How does a binder grip a surface where aromatic rings and branched hydrocarbon side chains lie among charged and polar groups? It has to cover nonpolar atoms without leaving polar ones short of partners. That is the problem posed by a patch of strands and loops on a subtilisin-like serine protease from Aeropyrum, and the binder here is a nanobody. All structures and changes in binding described below come from computation, not measurement.

Target sequence: MTAGIRLYRVYYSTYNDDVHSRIVEELRSRFGVEVRDHRSTVVREFRFVEVLLGEPGREAEIEEAVKSHGDSVFGVKVEWIDTTR

Starting nanobody: QWQLVESGGGLVQAGGSLRLSCTASGRGFSKLDMGWYRQTAGNEREWVAYILRFGETFYADSVKGRFTISRDNAKNTVYLQMNSLKPEDTAVYYCAAVLTLLSPDFSPEDMDSWGQGTPVTVSS

In silico complex, binder last:
């Protein structure tokens, strides 16, 4: 890790690819930022999404946006990543 | 920068159990994402189980329901409880750690630190 990273790591599980796609689109549109979708090749339902919103303190807002997509989404965690410190 | 030391490997009969331990030296153990990997001769390291710093766990399909990964941050230790062992579980088991996971593939290439490995042999 040689460059500073300031973003949110968002992960959750869902077996529904369409629900996942809608979550990614909502995060992109709601926050107006780049969202990187990292598909797991080893745990199919595990979704790992980076939200390139460079300010801290927005964890709850992001978490709520993800959880709002219903019961097929579980294990939701949102984490602020700041490697510059 | 982290020193990882595995223990608990050995020879066990099929159907048996072993518990592997991995103790980390250094500060900030609670900030590490950690995993167990295994390797047989002539093959690449294979991901087995992973535990995030806040406790969420993941398992390779080949070990689901038989292996359990856990952590004890007070002891700077990650465990792998291996039950219902099969001959195909025979391998050298490695503990690994990373400060910031960059990919959900748990690839060996993404890990910052590795232990020296502990051999496990499961006899038929």
């Amino acid at each position: 890790m040689t460059a500073g990273i300031r973003l949110y790591r968002v992960y959750y599980s869902t077996y529904n690819d369409d629900v996942h796609s809608r979550i990614v689109e909502e995060l992109r549109s709601r926050f107006g930022v780049e969202v990187r979708d990292h598909r797991s090749t080893v745990v199919r339902e595990f979704r790992f999404v980076e939200v390139l919103l460079g300010e801290p303190g927005r964890e709850a807002e992001i978490e709520e946006a993800v959880k709002s997509h219903g019961d097929s989404v579980f294990g939701v965690k949102v984490e602020w990543i700041d490697t510059t410190r | 920068q982290w020193q990882l030391v595995e223990s608990g490997g050995g020879l066990v009969q099929a159907g048996g159990s072993l518990r592997l331990s991995c103790t980390a030296s250094g500060r900030g153990f609670s900030k590490l994402d950690m995993g167990w990997y295994r390797q047989t001769a002539g093959n690449e390291r294979e991901w087995v189980a992973y535990i995030l710093r806040f406790g969420e766990t993941f398992y390779a399909d080949s070990v689901k329901g038989r292996f359990t990964i856990s952590r004890d941050n007070a002891k700077n230790t990650v465990y792998l409880q291996m039950n219902s062992l099969k001959p195909e579980d025979t391998a050298v088991y490695y503990c690994a750690a990373v400060l910031t996971l960059l990919s959900p593939d748990f690839s060996p290439e993404d890990m910052d630190s590795w232990g020296q490995g502990t051999p496990v042999t499961v006899s038929s």

Numbering runs sequentially along each chain, not by an antibody scheme. Each mutant is made from, and compared with, the best design so far.

Problem: What does p.Phe58Lys do in the binder's CDR2 loop?

Solution: Predicted binding is about the same, so the starting design stays. Lysine lies against target Val43 and Phe46, as phenylalanine does, and adds a hydrogen bond to target Ser13. Its hydrocarbon stem may stand in for the ring.

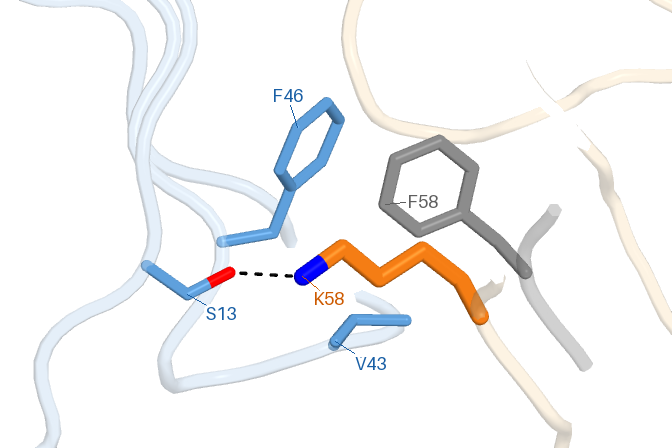
Close-up of p.Phe58Lys, with the old side chain gray, the new one orange, and target Ser13, Val43 and Phe46 blue. Only one of the repeated predictions is pictured each time, with dashes for its possible hydrogen bonds; the description keeps to bonds found in a majority of the models.

Problem: How does p.Pro104Val, in CDR3, fare?

Solution: Computed binding goes down, and proline stays. Proline nestles among target His38, Ser40, Phe46 and Phe48, with a backbone hydrogen bond to Ser40. The mutant cannot be placed reliably, so valine's contacts are unknown.

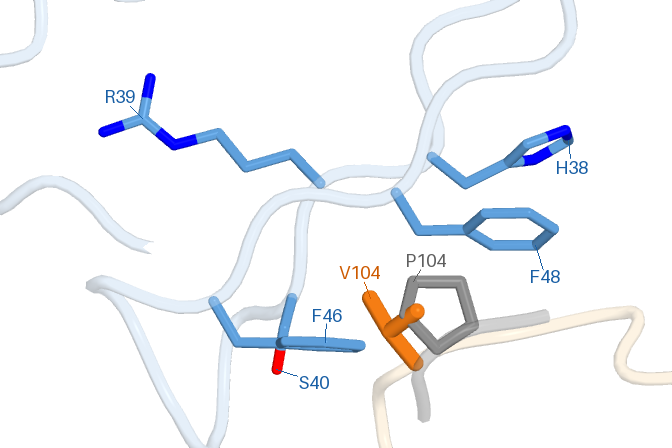
Mutation p.Pro104Val beside target His38, Arg39, Ser40, Phe46 and Phe48.

Problem: What about p.Ser103Leu, next door?

Solution: Predicted binding is weaker, so serine is kept. It only grazes target Phe48, and without a trustworthy model of the mutant complex, the contacts offer no explanation.

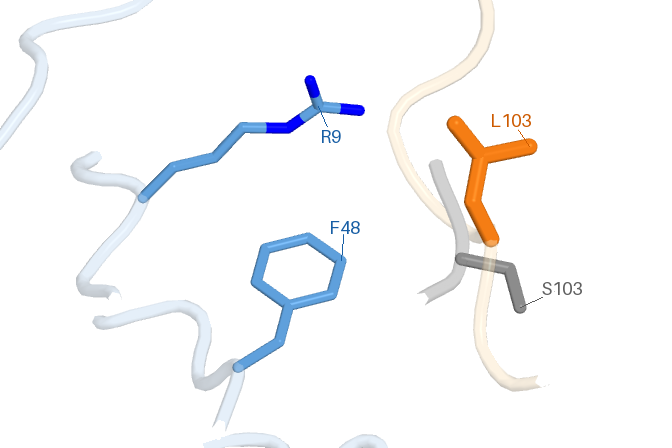
Mutation p.Ser103Leu with target Arg9 and Phe48.

Problem: What follows from p.Glu56Ile in CDR2?

Solution: Computed binding goes up sharply, making this the best design so far. Glutamate has no lasting contact, whereas isoleucine rests against target Gly75. Glycine leaves its backbone exposed, and a nonpolar side chain can probably cover it without the cost of stripping water from a charge.

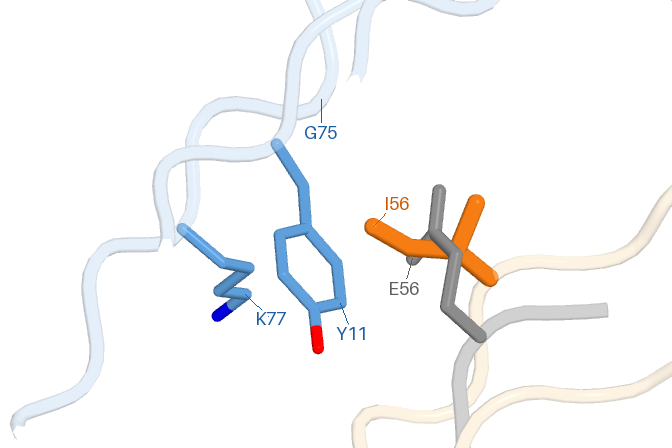
Mutation p.Glu56Ile with target Tyr11, Gly75 and Lys77.

Problem: What is the effect of p.Arg53Trp, also in CDR2?

Solution: It is predicted to diminish binding and is dropped. Arginine's salt bridge to target Glu79 gives way to tryptophan's contact with target Lys77, apparently a poor trade. Binder Leu101 also loses contact with target Phe48.

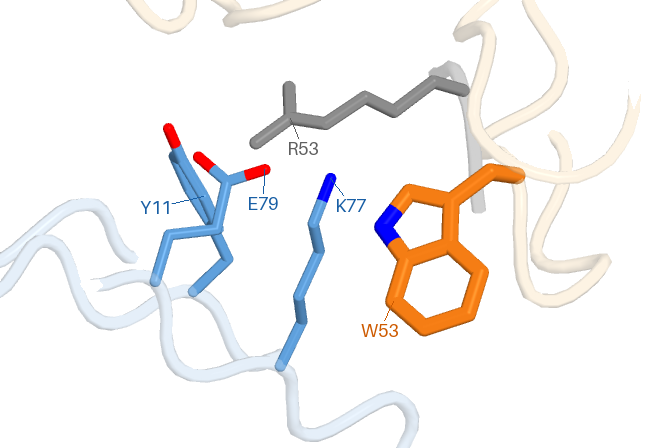
Mutation p.Arg53Trp near target Tyr11, Lys77 and Glu79.

Problem: How do p.Leu101Pro and p.Pro104Leu fare together in CDR3?

Solution: Predicted binding is far weaker, and neither is kept. Proline at 101 touches target Arg9 but loses leucine's backbone hydrogen bond to it and the contact with target Phe48. Leucine at 104 reaches target Tyr11 but gives up His38. Moving a proline may reshape the loop, though the two effects cannot be separated.

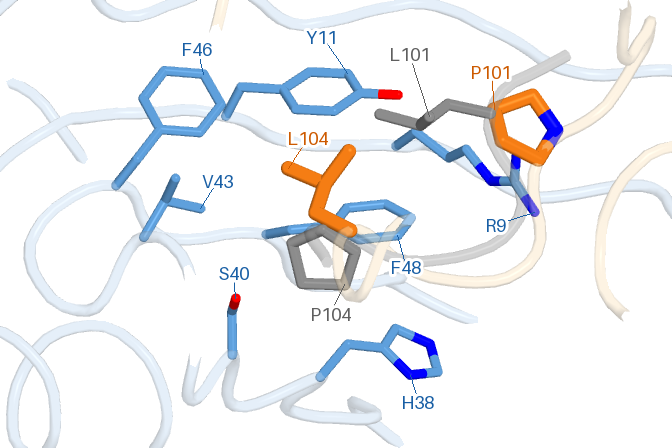
Mutations p.Leu101Pro and p.Pro104Leu amid target residues including Arg9, Tyr11, His38 and Phe48.

Problem: What happens with p.Arg53Lys in CDR2 plus p.Leu101Met in CDR3?

Solution: The pair is predicted to boost binding, and both are carried forward. Lysine preserves the salt bridge to target Glu79 and leans against that residue. Methionine keeps the backbone bond to target Arg9 and extends from target Phe48 to Tyr11 and Phe46. Its flexible chain plausibly suits these rings, but neither mutation is tested alone.

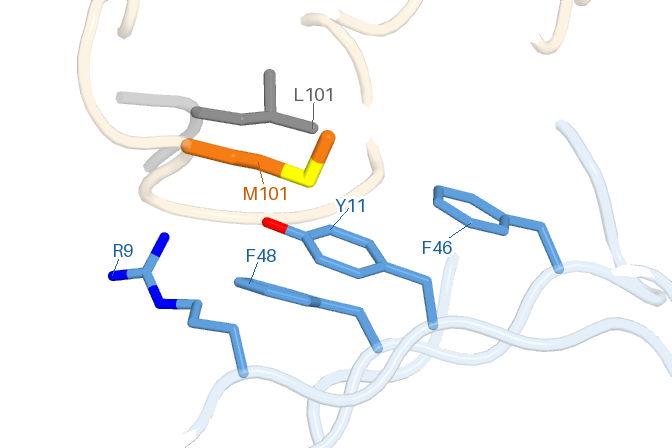
Mutation p.Leu101Met with target Arg9, Tyr11, Phe46 and Phe48.

Problem: What does p.Leu52Lys do in CDR2?

Solution: Computed binding goes down, so leucine stays. Leucine just brushes target Phe46, while lysine meets target Tyr11, but contacts elsewhere with target Lys77, Arg39 and Thr41 are lost. A charge may sit awkwardly beside these aromatic rings.

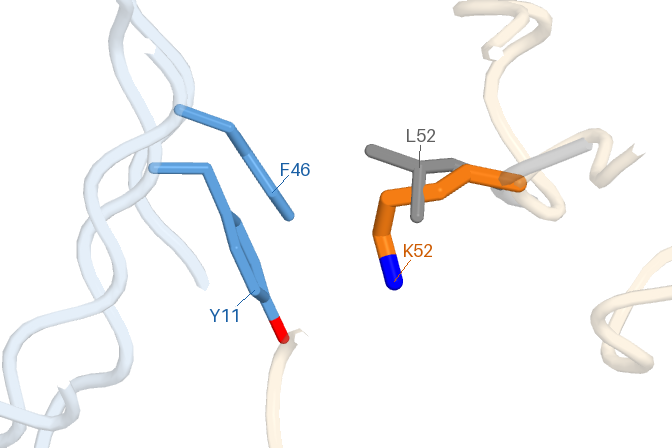
Mutation p.Leu52Lys beside target Tyr11 and Phe46.

Problem: How does p.Asp105Ser, in CDR3, compare?

Solution: Predicted binding is essentially unchanged, and aspartate remains. Both residues hydrogen-bond to the backbone and side chain of target Thr41, and serine also bonds to the backbone of target Arg39. Hydrogen bonding seems to matter more here than charge.

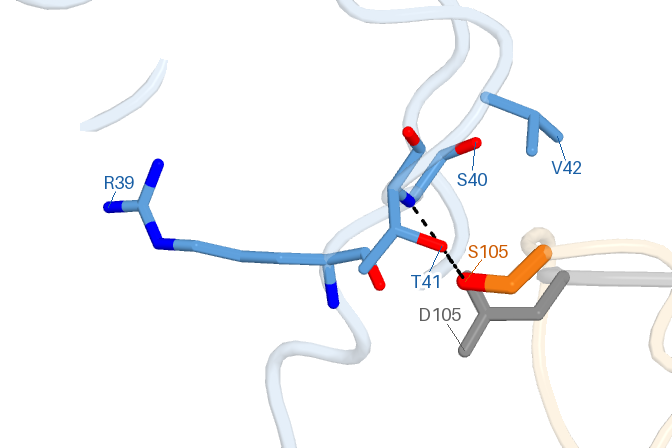
Mutation p.Asp105Ser with target Arg39, Ser40, Thr41 and Val42.

Problem: What comes of p.Thr100Leu in CDR3?

Solution: Predicted binding is stronger, and leucine joins the best design so far. Threonine hardly reaches target Arg9, whereas leucine lies against both Arg9 and Ile81, probably because its longer nonpolar side chain spans the gap.

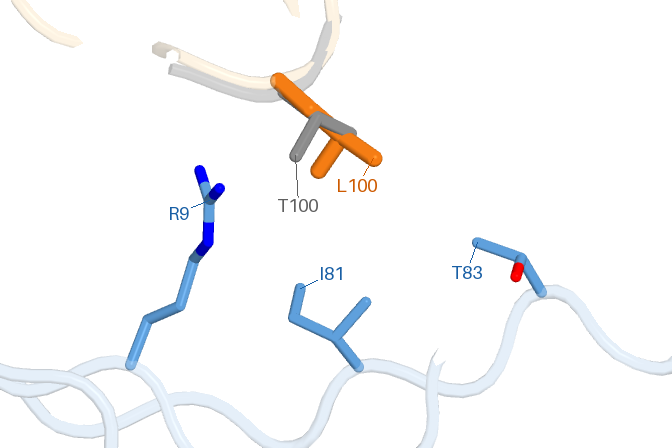
Mutation p.Thr100Leu near target Arg9, Ile81 and Thr83.

Problem: And p.Met101Tyr, one position along?

Solution: Computed binding goes down, so methionine is retained. Tyrosine makes no persistent contact, forfeiting the bond to target Arg9 and the fit against target Tyr11, Phe46 and Phe48. A rigid ring may not fit where a flexible chain does.

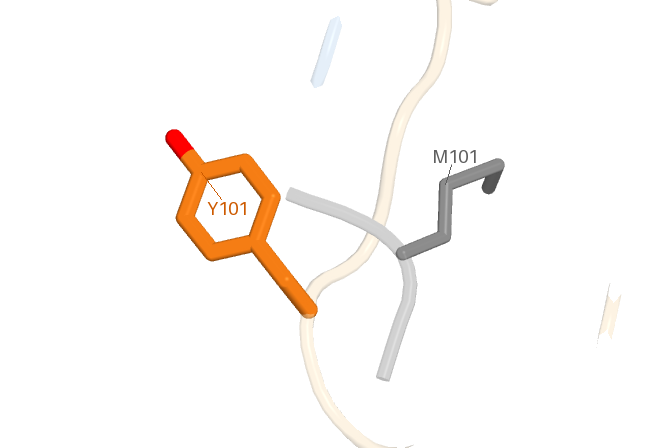
Mutation p.Met101Tyr, with the old binder laid onto the new pose and no target residue drawn.

Problem: What do p.Phe54Trp in CDR2 and p.Asp105Ile in CDR3 do together?

Solution: They are predicted to diminish binding greatly, and both are dropped. Beforehand, phenylalanine contacts target Tyr11, Lys77 and Glu79, and aspartate bonds to target Thr41. The mutant's placement is uncertain, and neither mutation can be singled out.

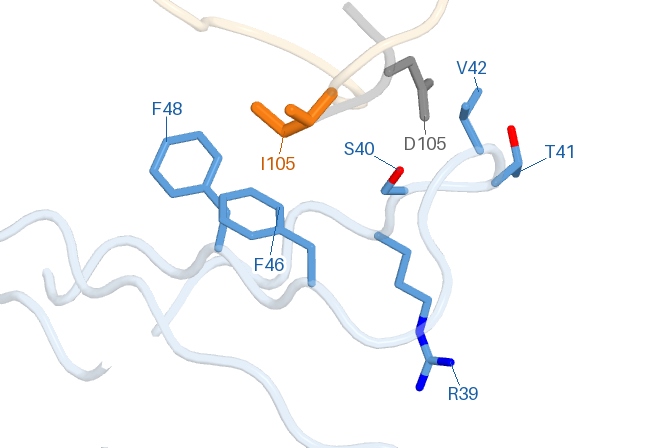
Mutation p.Asp105Ile with target Arg39 through Val42, Phe46 and Phe48.

Problem: How about p.Phe54Ala in CDR2 with p.Leu102Gln in CDR3?

Solution: Predicted binding is weaker, and the pair is set aside. Alanine still touches target Lys77 but loses Tyr11 and Glu79. Leucine skims target His38 and Phe48, glutamine only His38. Lost coverage at 54 is a plausible cause, though either mutation could contribute.

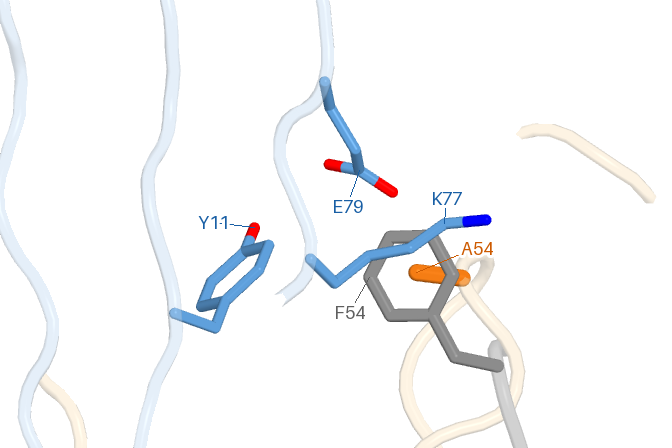
Mutation p.Phe54Ala beside target Tyr11, Lys77 and Glu79.

Problem: What does p.Asp105Leu do in CDR3?

Solution: Computed binding goes down steeply, so aspartate stays. Its hydrogen bonds to target Thr41 are replaced by faint contact with target Arg39, Ser40 and Thr41. Leucine presumably leaves this loop's polar groups without a partner.

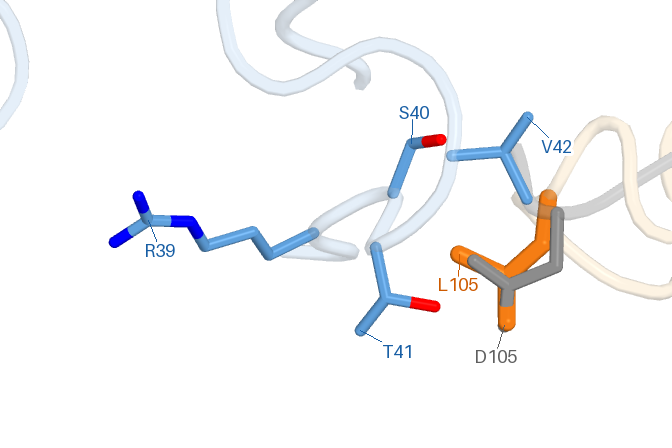
Mutation p.Asp105Leu near target Arg39, Ser40, Thr41 and Val42.

Problem: How does p.Pro104Ile fare in CDR3?

Solution: Predicted binding is much weaker, and proline is kept. Isoleucine retains the backbone bond to target Ser40 and contact with target Phe46 and Phe48, but loses His38 and Arg39. Binder Asp105 also loses its bond to the target Thr41 backbone, suggesting that proline's ring positions its neighbour too.

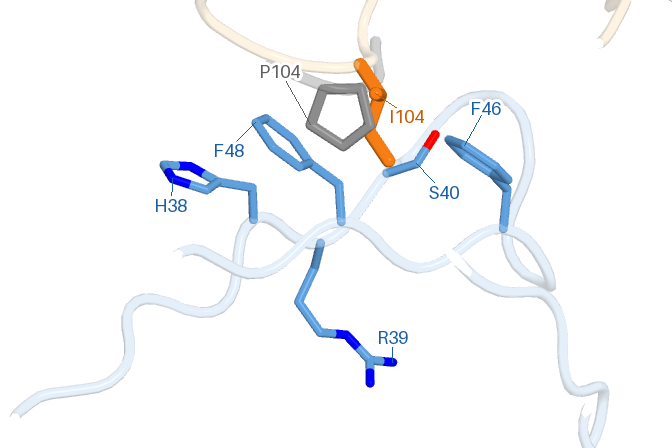
Mutation p.Pro104Ile with target His38, Arg39, Ser40, Phe46 and Phe48.

Problem: What if p.Phe54Ala in CDR2 accompanies p.Asp105Asn in CDR3?

Solution: This mutant is predicted to diminish binding and is not kept. Asparagine preserves the hydrogen bonds to target Thr41, while alanine loses target Tyr11, and binder Leu52 and Met101 lose target Phe46. The alanine is again suspect, but is never tested alone.

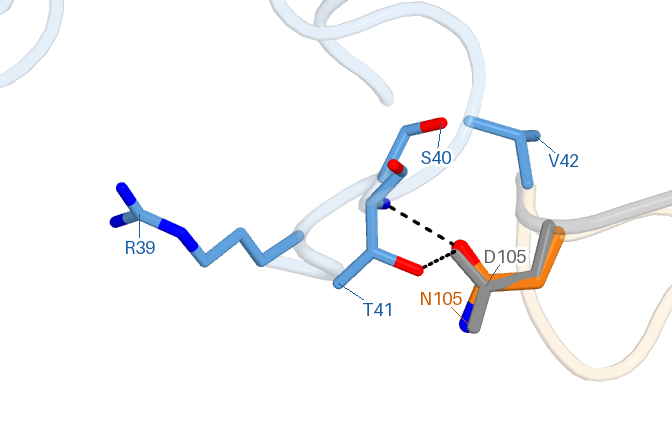
Mutation p.Asp105Asn beside target Arg39, Ser40, Thr41 and Val42.

Problem: What is the effect of p.Phe54Val in CDR2?

Solution: Computed binding holds roughly level, and phenylalanine remains. Valine reaches the same target residues, Tyr11, Lys77 and Glu79, while binder Leu52 and Ile56 gain contact with Tyr11. An aromatic ring appears dispensable here.

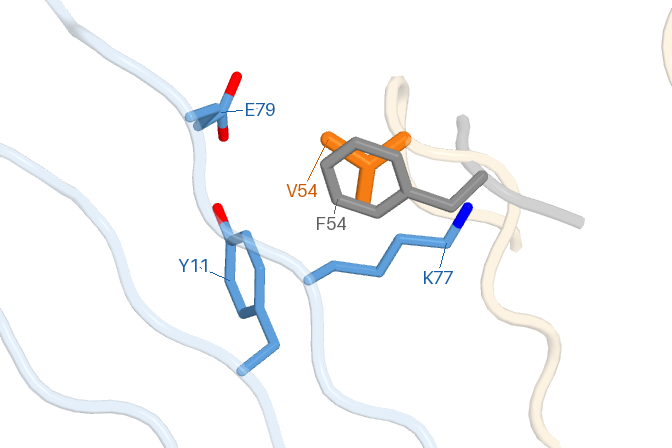
Mutation p.Phe54Val with target Tyr11, Lys77 and Glu79.

Problem: What follows from p.Leu100Pro in CDR3?

Solution: Predicted binding is far weaker, so leucine stays. Proline touches target Arg9 but no longer Ile81, and binder Pro104 loses target Arg39. Besides its shorter reach, proline may distort the loop's backbone here.

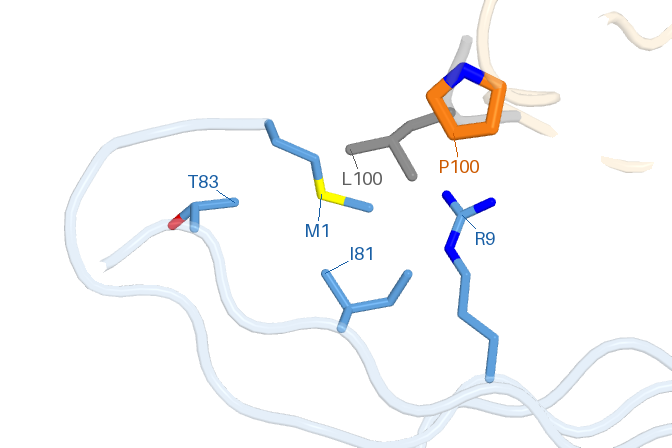
Mutation p.Leu100Pro near target Met1, Arg9, Ile81 and Thr83.

The best design overall carries p.Arg53Lys, p.Glu56Ile, p.Thr100Leu and p.Leu101Met. Its predicted binding is far stronger than the starting design's, and its interface is modelled with confidence.

Final nanobody: QWQLVESGGGLVQAGGSLRLSCTASGRGFSKLDMGWYRQTAGNEREWVAYILKFGITFYADSVKGRFTISRDNAKNTVYLQMNSLKPEDTAVYYCAAVLLMLSPDFSPEDMDSWGQGTPVTVSS

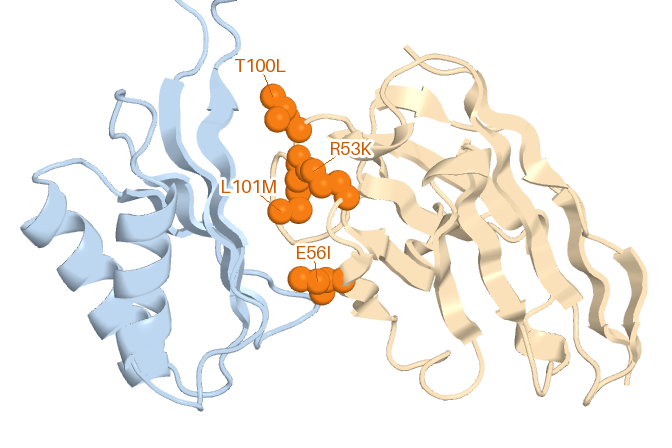
The whole final complex, with the target pale blue, the binder pale orange, and side chains that differ from the start as orange spheres.

The predictions favor a binder that covers the target's strands with nonpolar side chains and supplies a few well-placed polar partners. In CDR3, that means leucine at 100 against target Arg9 and Ile81, flexible methionine at 101 over target Tyr11, Phe46 and Phe48, and proline at 104 between those phenylalanines and the target's His38 to Ser40 stretch. Position 105 calls for a small hydrogen-bonding residue, aspartate or serine, facing target Thr41.

In CDR2, they favor a positive charge at 53 opposite target Glu79, phenylalanine or valine at 54, leucine at 52, and isoleucine at 56, which in the final model meets target Lys77. Position 58 accepts phenylalanine or lysine against target Val43 and Phe46. Binder Trp47, in the framework, and Phe106 cover target Val42, though neither is varied.

The predictions argue against glutamate at 56, lysine at 52, bulky rings at 53 or 101, leucine at 103, proline at 100, a nonpolar side chain at 105, and exchanging Pro104 for a branched hydrocarbon.